# Substitutions in an antibody Fv against translation initiation factor IF-1

The target is IF-1 from Thermus thermophilus, a small protein that helps the bacterial ribosome begin translation.

Target sequence: MAKEKDTIRTEGVVTEALPNATFRVKLDSGPEILAYISGKMRMHYIRILPGDRVVVEITPYDPTRGRIVYRK

The site spans several strands and their adjoining loops. It includes the target's stretch from Pro31 to Tyr36, nearby Thr22 and Arg24, and the segment from Glu57 to Arg67, whose loop carries Tyr61, Asp62 and Pro63.

Starting Fv: VH: EVQLVESGGGLVQPGGSLRLSCAASGFEFSNYLLNWVRQAPGKGLEWVGQIFPKYFGGTTHYAESVKGRFTISRDDSKNSLYLQMNSLKTEDTAVYYCARREDAFDPRFDYWGQGTTVTVSS VL: DIVMTQTPLSLSVTPGQPASISCKSSQSLLWFDFFTYLNWVLQKPGQSPQRLIYEASHRFSGVPDRFSGSGSGTDFTLKISRVEAEDVGVYYCMQEKDPSTFGQGTKLEIK

Structure prediction before any mutation:
Amino acid sequence: MAKEKDTIRTEGVVTEALPNATFRVKLDSGPEILAYISGKMRMHYIRILPGDRVVVEITPYDPTRGRIVYRK
Amino acid sequence: EVQLVESGGGLVQPGGSLRLSCAASGFEFSNYLLNWVRQAPGKGLEWVGQIFPKYFGGTTHYAESVKGRFTISRDDSKNSLYLQMNSLKTEDTAVYYCARREDAFDPRFDYWGQGTTVTVSS
Amino acid sequence: DIVMTQTPLSLSVTPGQPASISCKSSQSLLWFDFFTYLNWVLQKPGQSPQRLIYEASHRFSGVPDRFSGSGSGTDFTLKISRVEAEDVGVYYCMQEKDPSTFGQGTKLEIK
Repeated sequence: MAKEKDTIRTEGVVTEALPNATFRVKLDSGPEILAYISGKMRMHYIRILPGDRVVVEITPYDPTRGRIVYRK
Repeated sequence: EVQLVESGGGLVQPGGSLRLSCAASGFEFSNYLLNWVRQAPGKGLEWVGQIFPKYFGGTTHYAESVKGRFTISRDDSKNSLYLQMNSLKTEDTAVYYCARREDAFDPRFDYWGQGTTVTVSS
Repeated sequence: DIVMTQTPLSLSVTPGQPASISCKSSQSLLWFDFFTYLNWVLQKPGQSPQRLIYEASHRFSGVPDRFSGSGSGTDFTLKISRVEAEDVGVYYCMQEKDPSTFGQGTKLEIK
């Protein structure tokens, strides 16, 4: 699926690992959101744990869901 | 306990202005994307516009039919959503609803107001 | 704008019989390769709209299990396994991917 170019990038801390490679992420600027790990990070076997600081892509139309694209 | 209550509807002449309010309670208003949706008499639902939470810039989006005439705003300190309607046309006659977008972690409840009626006629 | 097209626009059903409503979107409702932004909304006579289904197939709380949603991408279906008198109203599909639009509605009646 094609990537949306108008995404918002923001930072947060993972608070919980969920089934199917999804996560609760507490945003620095807002509430917890539901995030999934990007296909690129999955291909490189990046492991995400509670407490990790991550960069999340947010769509300009839905502030409640995102995609984790980096682990800091 | 979640409530959305619209107000400010009424009769207005074409070319006039009207401001609708939506009072919210029972949830953390500042965290949510909010919508205006309308329904003309005997017609289907039409999305009017939305406003993002201010922590993401409070960005607004509008249906083409209202762009340039309607302005959505929010006052998080008053838990209130607003719709400023200018240059009103007879086709703007409708019941106007405010609605909250669902929470990704608590999508169990759908939240719509009861609506407020706007009539635009000469 | 993403155009939402419903069929049929009107449906008359004998109580206890199944009903099926189709919704097609002009673009895929899959966002971020993971989330599907398709809802089903019911407006009963004289009432505010209420959402029945989110993410194409998940029921909101209090929605009877005789309602089911399915589909992916651009083609979606709402099914009612056995229609009851309380199910009368207008059913809308609604996308929330960009930013939000409704289908024309399908009026369900009991015959």

Residues are numbered sequentially along each chain, not by an antibody scheme. Binder residues are marked heavy or light, and all others belong to the target. Every structure and binding outcome here is a computational prediction, and none comes from an assay.

1. What does heavy F105E + light F34V do to the starting design? It brings a large predicted loss. In the start, heavy Phe105 in CDR-H3 lies against Arg24, Glu32, Ile33 and Leu34, while light Phe34 in CDR-L1 covers Thr22 and Tyr36. The variant cannot be placed reliably on the target. Removing both rings probably costs nonpolar contact with the strands, though this trial cannot divide the blame. The start remains the running best.

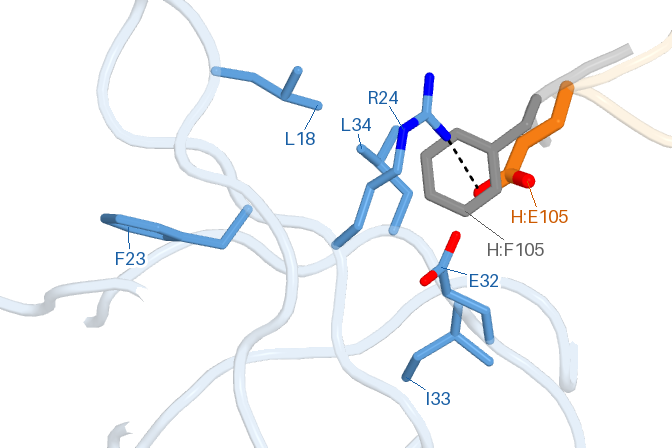
Heavy F105E is shown with the old side chain in gray, the new one in orange, and target residues including Arg24, Glu32 and Leu34 in blue. Throughout, dashed lines are the polar contacts of just the one model drawn; only those that persist from model to model count as bonds in the text.

2. How does the chemically milder set heavy N31S + E102D + A104S fare? It is predicted to be damaging. Heavy Ser31 in CDR-H1 still meets Pro31, and heavy Asp102 in CDR-H3 keeps the salt bridge to Arg65. Heavy Ser104 retains alanine's contact with Arg65 and adds hydrogen bonds to the backbone of Leu34 and Thr64. Elsewhere, light Phe32 loses its packing and backbone hydrogen bond with Tyr36. That may outweigh the new bonds, but no one substitution can be singled out.

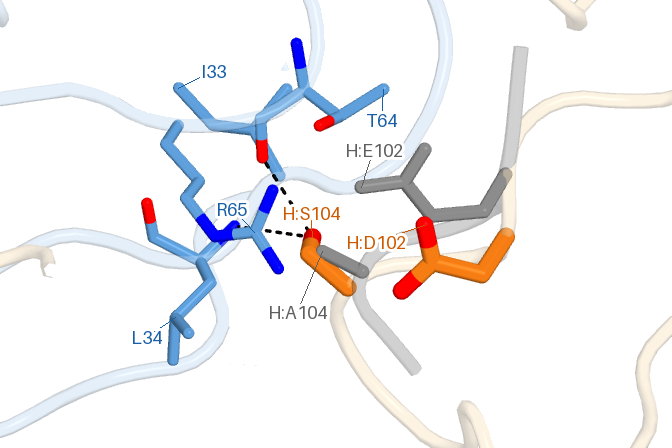
Heavy A104S + E102D appear with target Ile33, Leu34, Thr64 and Arg65.

3. What follows from enlarging a CDR-H2 ring with heavy F56W? The substitution is predicted to be tolerated, leaving the running best unchanged. Tryptophan keeps phenylalanine's contacts with Thr10, Leu27, Ile58 and Pro63 and also reaches Ile8, while other contacts shift in both chains. This largely nonpolar patch seems to accept either ring.

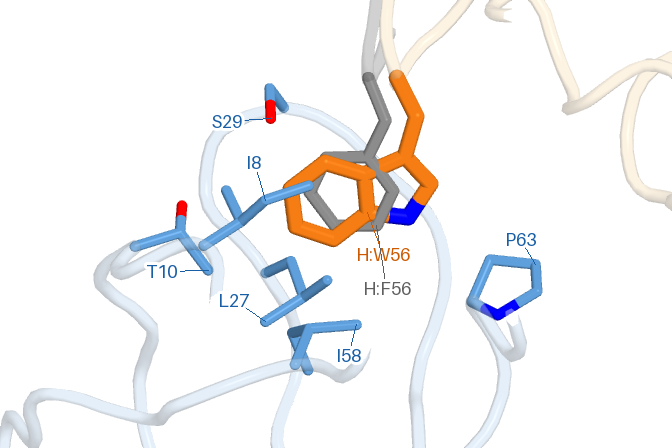
Heavy F56W is drawn among target Ile8, Thr10, Leu27, Ile58 and Pro63.

4. What is the effect of removing a CDR-L3 charge with light K97M? The result is a predicted loss. Light Lys97 only grazes Tyr61, whereas methionine rests against Lys3, near the target's N-terminus. Light Leu30 and light Trp31 also form hydrogen bonds with Lys3, but heavy Phe56 leaves Thr10 and Leu27. Contact with a probably flexible terminus may be a poor exchange for packing against the folded body.

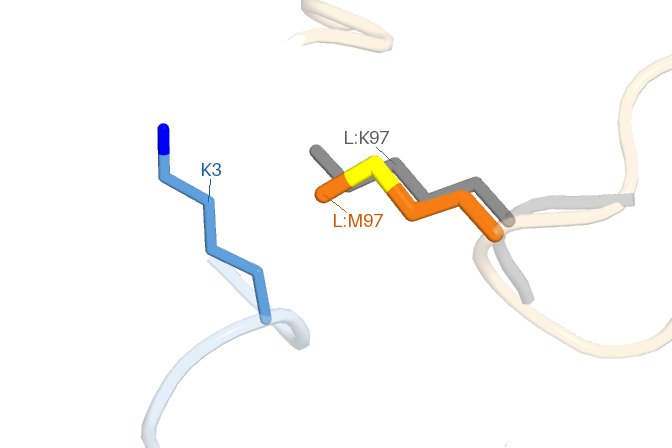
Light K97M is shown beside target Lys3.

5. How does the design respond to light W31Q in CDR-L1? It suffers a large predicted loss. Light Trp31 lies against Glu4 and Thr59, and with glutamine no dependable binding arrangement emerges. The broad ring may help seat the loop in this particular sequence, although there are no trustworthy new contacts to check that idea against.

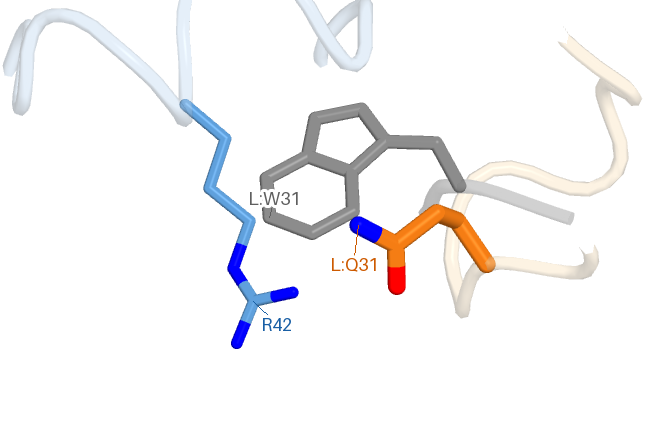
Light W31Q is shown with target Arg42, the old binder laid onto the new pose.

6. What happens when light D98Y puts a ring in CDR-L3? Predicted binding is about the same, and the substitution is not kept. Light Asp98 both touches Tyr61 and hydrogen-bonds to it, while tyrosine keeps only the packing. That bond therefore appears dispensable, or its loss is offset by shifts such as heavy Phe105 reaching Leu18.

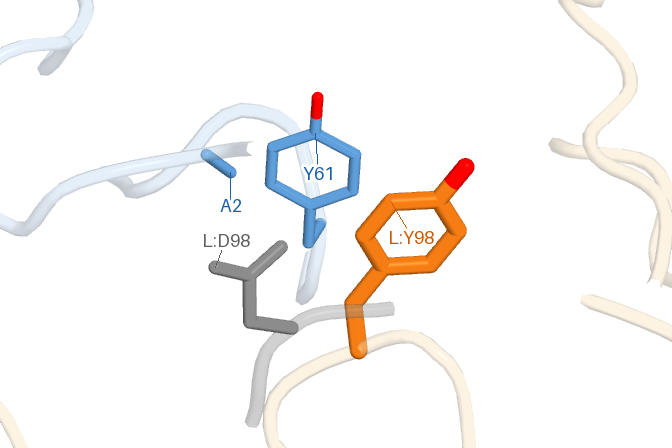
Light D98Y appears with target Ala2 and Tyr61.

7. Does lengthening a CDR-L1 acid with light D33E matter? It is predicted to be tolerated, without displacing the running best. Aspartate skims Tyr36, and glutamate skims both Tyr36 and Gly39. Elsewhere a salt bridge forms between light Lys97 and Glu4, while hydrogen bonds to Tyr61 and Tyr36 disappear, so the changes may roughly cancel.

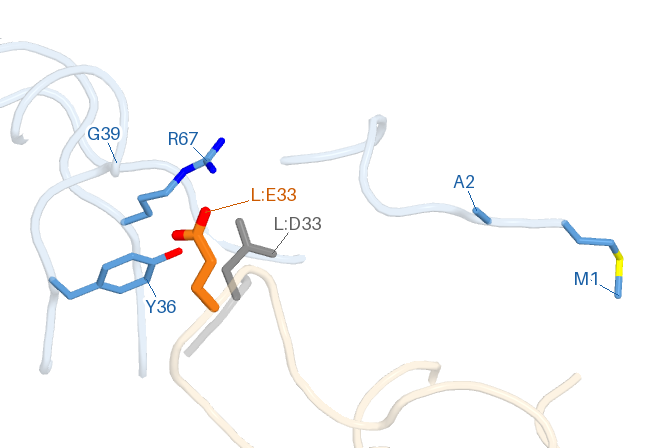
Light D33E is drawn with target residues including Tyr36, Gly39 and Arg67.

8. What comes of exchanging a CDR-L1 tyrosine for an acid in light Y37E? It is predicted to be severely damaging. Light Tyr37 sits against Asp62 and hydrogen-bonds to it, and the variant has no reliable placement. Glutamate would remove both the ring and its hydroxyl donor while bringing a negative charge toward another, a likely reason for the loss.

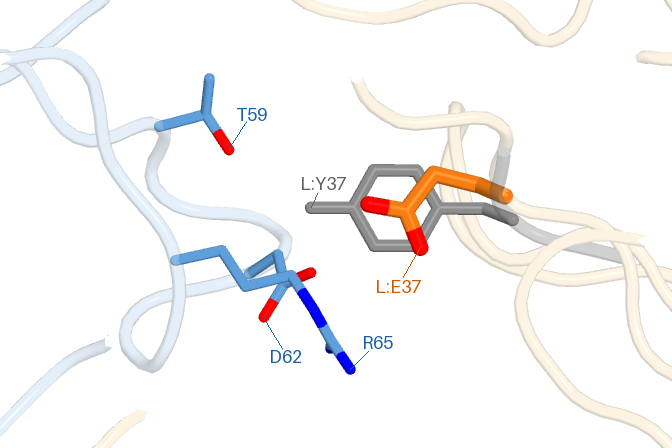
Light Y37E is shown near target Thr59, Asp62 and Arg65.

9. How does a more hydrophobic surface, heavy N31F + heavy R101F + light D33L, perform? It gives a large predicted loss. Beforehand, heavy Asn31 touches Pro31 and light Asp33 brushes Tyr36, while heavy Arg101 in CDR-H3 forms a salt bridge with Asp62 and a hydrogen bond to the Tyr61 backbone. The new complex is too uncertain to read. Phenylalanine can make neither of arginine's polar interactions, so heavy R101F is a reasonable suspect, but it is not tested alone.

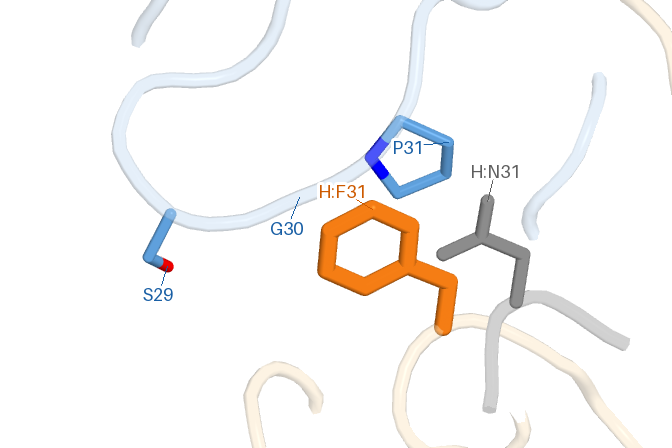
Heavy N31F appears beside target Ser29, Gly30 and Pro31.

10. What does heavy F105E do by itself? It is predicted to be severely damaging. The ring that spans Arg24, Glu32, Ile33 and Leu34 is gone, and the binder has no convincing position on the target. Glutamate probably covers this strand surface poorly and may be repelled by Glu32. This substitution alone suffices for a loss like that of trial 1, so the effect of light F34V remains unknown.

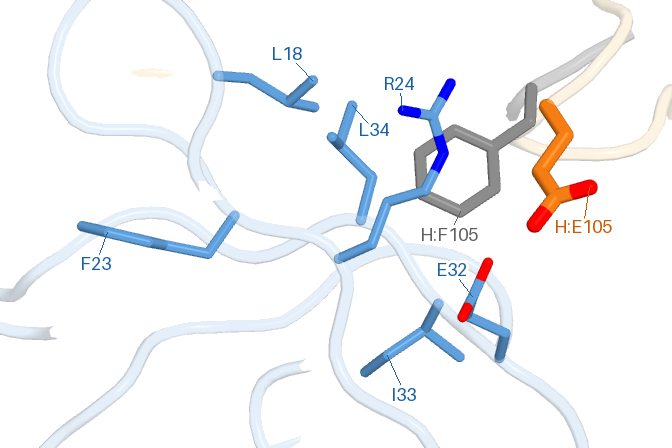
Heavy F105E is drawn with target Leu18, Phe23, Arg24, Glu32, Ile33 and Leu34.

11. What does added bulk in CDR-H1 do in heavy N31W? It is predicted to be neutral, so the start is still the running best. Tryptophan touches Gly30 as well as asparagine's partner Pro31, while heavy Tyr55 leaves both for Thr10 and Leu27. One ring seems simply to take over from another at this edge.

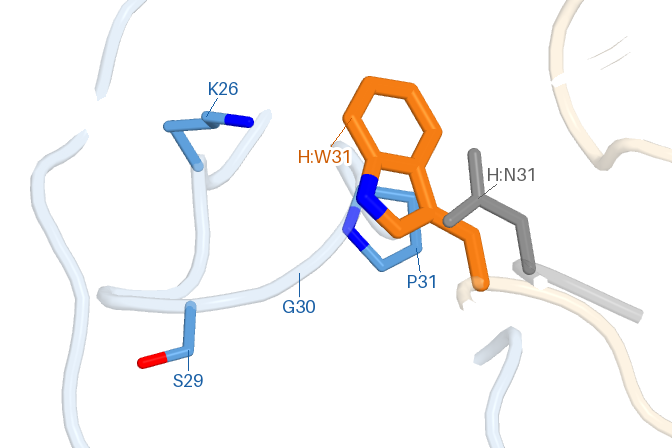
Heavy N31W is shown with target Lys26, Ser29, Gly30 and Pro31.

12. How does light D33E + D98K + P99L compare? It is predicted to be advantageous and becomes the running best. In CDR-L3, light Lys98 and light Leu99 lie against Tyr61 as their predecessors do, although aspartate's hydrogen bond is lost. Light Glu33 trades a faint contact with Tyr36 for one with Gly39. Since light D33E alone is neutral, the gain probably involves the CDR-L3 pair, whose longer side chains may fit the Tyr61 ring better. Their separate contributions are unresolved.

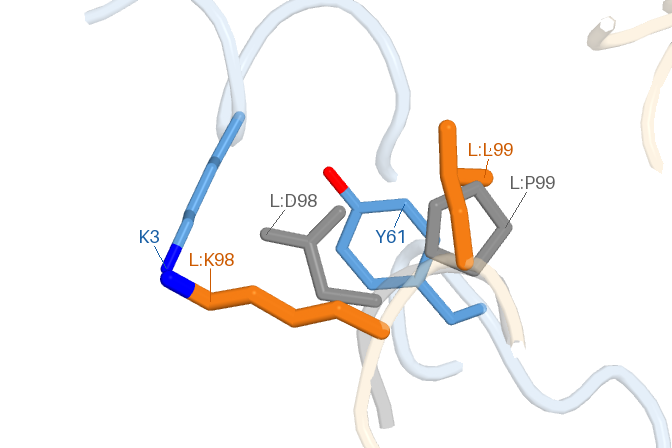
Light D98K + P99L appear with target Lys3 and Tyr61.

13. What does heavy A104G + F105E do to this new running best? It produces a predicted loss and is not kept. Heavy Ala104 gives up contact with Thr64 and Arg65, and the ring at heavy 105 no longer covers the strands. Both new residues make backbone hydrogen bonds to Arg24, but heavy Glu105 sits close to the like-charged Glu32. Those bonds apparently cannot make up for lost packing and charge repulsion.

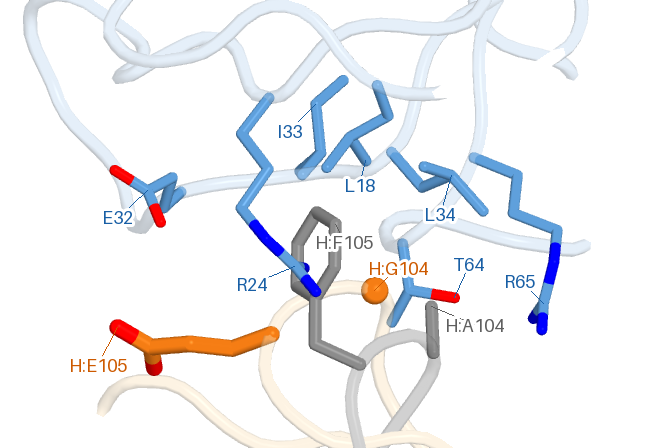
Heavy A104G + F105E are drawn with target residues including Arg24, Glu32, Thr64 and Arg65.

14. What results from shrinking a CDR-H2 side chain with heavy Y55V? It is a predicted gain and is carried forward. In the preceding design, heavy Tyr55 touches Leu27, Gly30 and Pro31 and hydrogen-bonds to the Pro63 backbone. Valine keeps only Pro31, but heavy Phe56 now reaches Pro31 and Ile33, and heavy Phe52 regains Pro63. The neighboring rings may settle better in this design, though other contacts with Pro31 and Pro63 are lost.

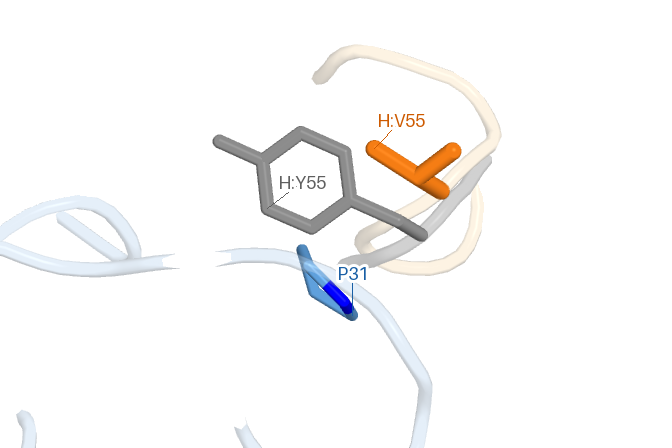
Heavy Y55V is shown with target Pro31, the old binder laid onto the new pose.

15. How does heavy V55Y + light W31Q fare? The pair is predicted to be advantageous and gives the new running best. Heavy Tyr55 touches Pro31 just as valine does, and light Gln31 takes over tryptophan's contact with Thr59. Light Phe32 gains Ile58 and Thr59, and light Phe34 gains Asn20. With heavy Tyr55 restored, this design differs from that of trial 12 only by light W31Q, so the substitution that is so damaging in trial 5 helps once light D33E + D98K + P99L are present. Glutamine may give the nearby rings room in this setting, but the contacts do not fully explain the reversal.

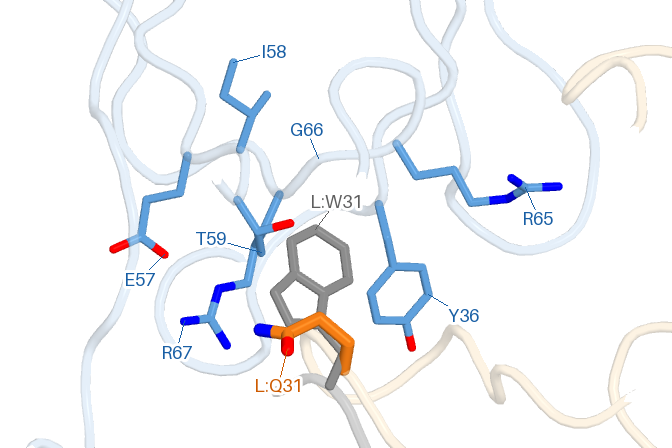
Light W31Q appears with target residues including Tyr36, Ile58, Thr59 and Arg67.

16. What does heavy F56W do in this altered background? It is again predicted to be tolerated, and phenylalanine stays. Tryptophan retains Ile58 and Pro63 while exchanging Ile8 and Pro60 for Thr10 and Leu27. As in trial 3, the patch seems to have room for the larger ring without rewarding it.

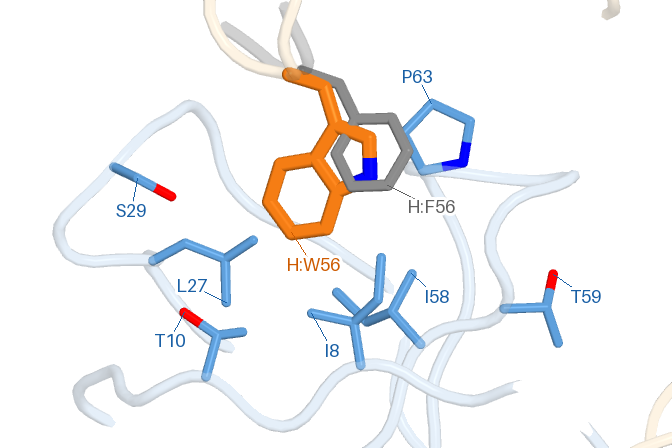
Heavy F56W is drawn with target residues including Ile8, Thr10, Leu27, Ile58 and Pro63.

17. What is the effect of heavy L33F in CDR-H1? It gives a slight predicted gain and becomes the running best. Leucine makes only glancing contact with Tyr61 and Pro63, whereas phenylalanine rests against Pro63 and Thr64. Heavy Phe56 gains Ile33 and Thr64, and light Phe32 gains Arg65. However, heavy Glu102 and light Glu55 lose their salt bridges to Arg65, which may be why the benefit is small.

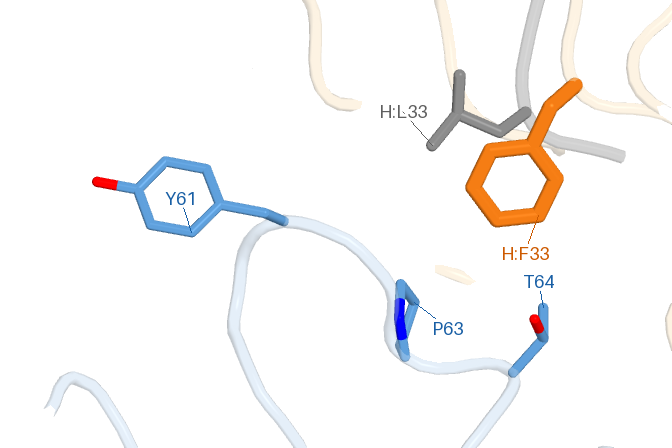
Heavy L33F is shown beside target Tyr61, Pro63 and Thr64.

The best design overall is that of trial 17, carrying heavy L33F and light W31Q + D33E + D98K + P99L. It shows a large predicted gain over the start, and its interface is modelled with confidence.

Final Fv: VH: EVQLVESGGGLVQPGGSLRLSCAASGFEFSNYFLNWVRQAPGKGLEWVGQIFPKYFGGTTHYAESVKGRFTISRDDSKNSLYLQMNSLKTEDTAVYYCARREDAFDPRFDYWGQGTTVTVSS VL: DIVMTQTPLSLSVTPGQPASISCKSSQSLLQFEFFTYLNWVLQKPGQSPQRLIYEASHRFSGVPDRFSGSGSGTDFTLKISRVEAEDVGVYYCMQEKKLSTFGQGTKLEIK

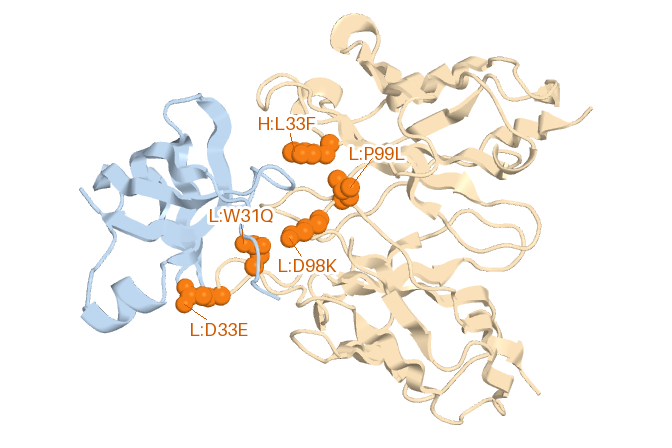
The whole final complex is shown with the target in pale blue, the binder in pale orange, and side chains that differ from the start as orange spheres.

Against IF-1, the predictions favor aromatic side chains across the strands. Heavy Phe105 covers Leu18, Arg24 and Glu32 through Leu34. Light Phe32 lies along Glu57 to Thr59 and Arg65 to Arg67, and light Phe34 and light Phe35 meet Tyr36. Around Pro63 they favor more rings: heavy Phe52, either phenylalanine or tryptophan at heavy 56, and, by a slight margin, phenylalanine at heavy 33.

The target's Asp62 appears to need polar partners, a hydrogen bond donor at light Tyr37 and probably the positive charge of heavy Arg101. Beside Tyr61, light Lys98 and light Leu99 are favored as a set with light Glu33, which in the final model reaches Tyr36 and Gly39 and forms a salt bridge with Arg67. The choices at light 31 and heavy 55 are less general. Light Gln31 is favored only with that set in place, and heavy Val55 helps in the one background where it is introduced, although the best design has tyrosine.

The predictions argue most clearly against glutamate at heavy 105 or light 37, where it replaces a ring and faces a target acid. They give no reward for extra bulk alone at heavy 31 or heavy 56, and they disfavor the variants that add hydrogen bonds while surrendering packing on the strands.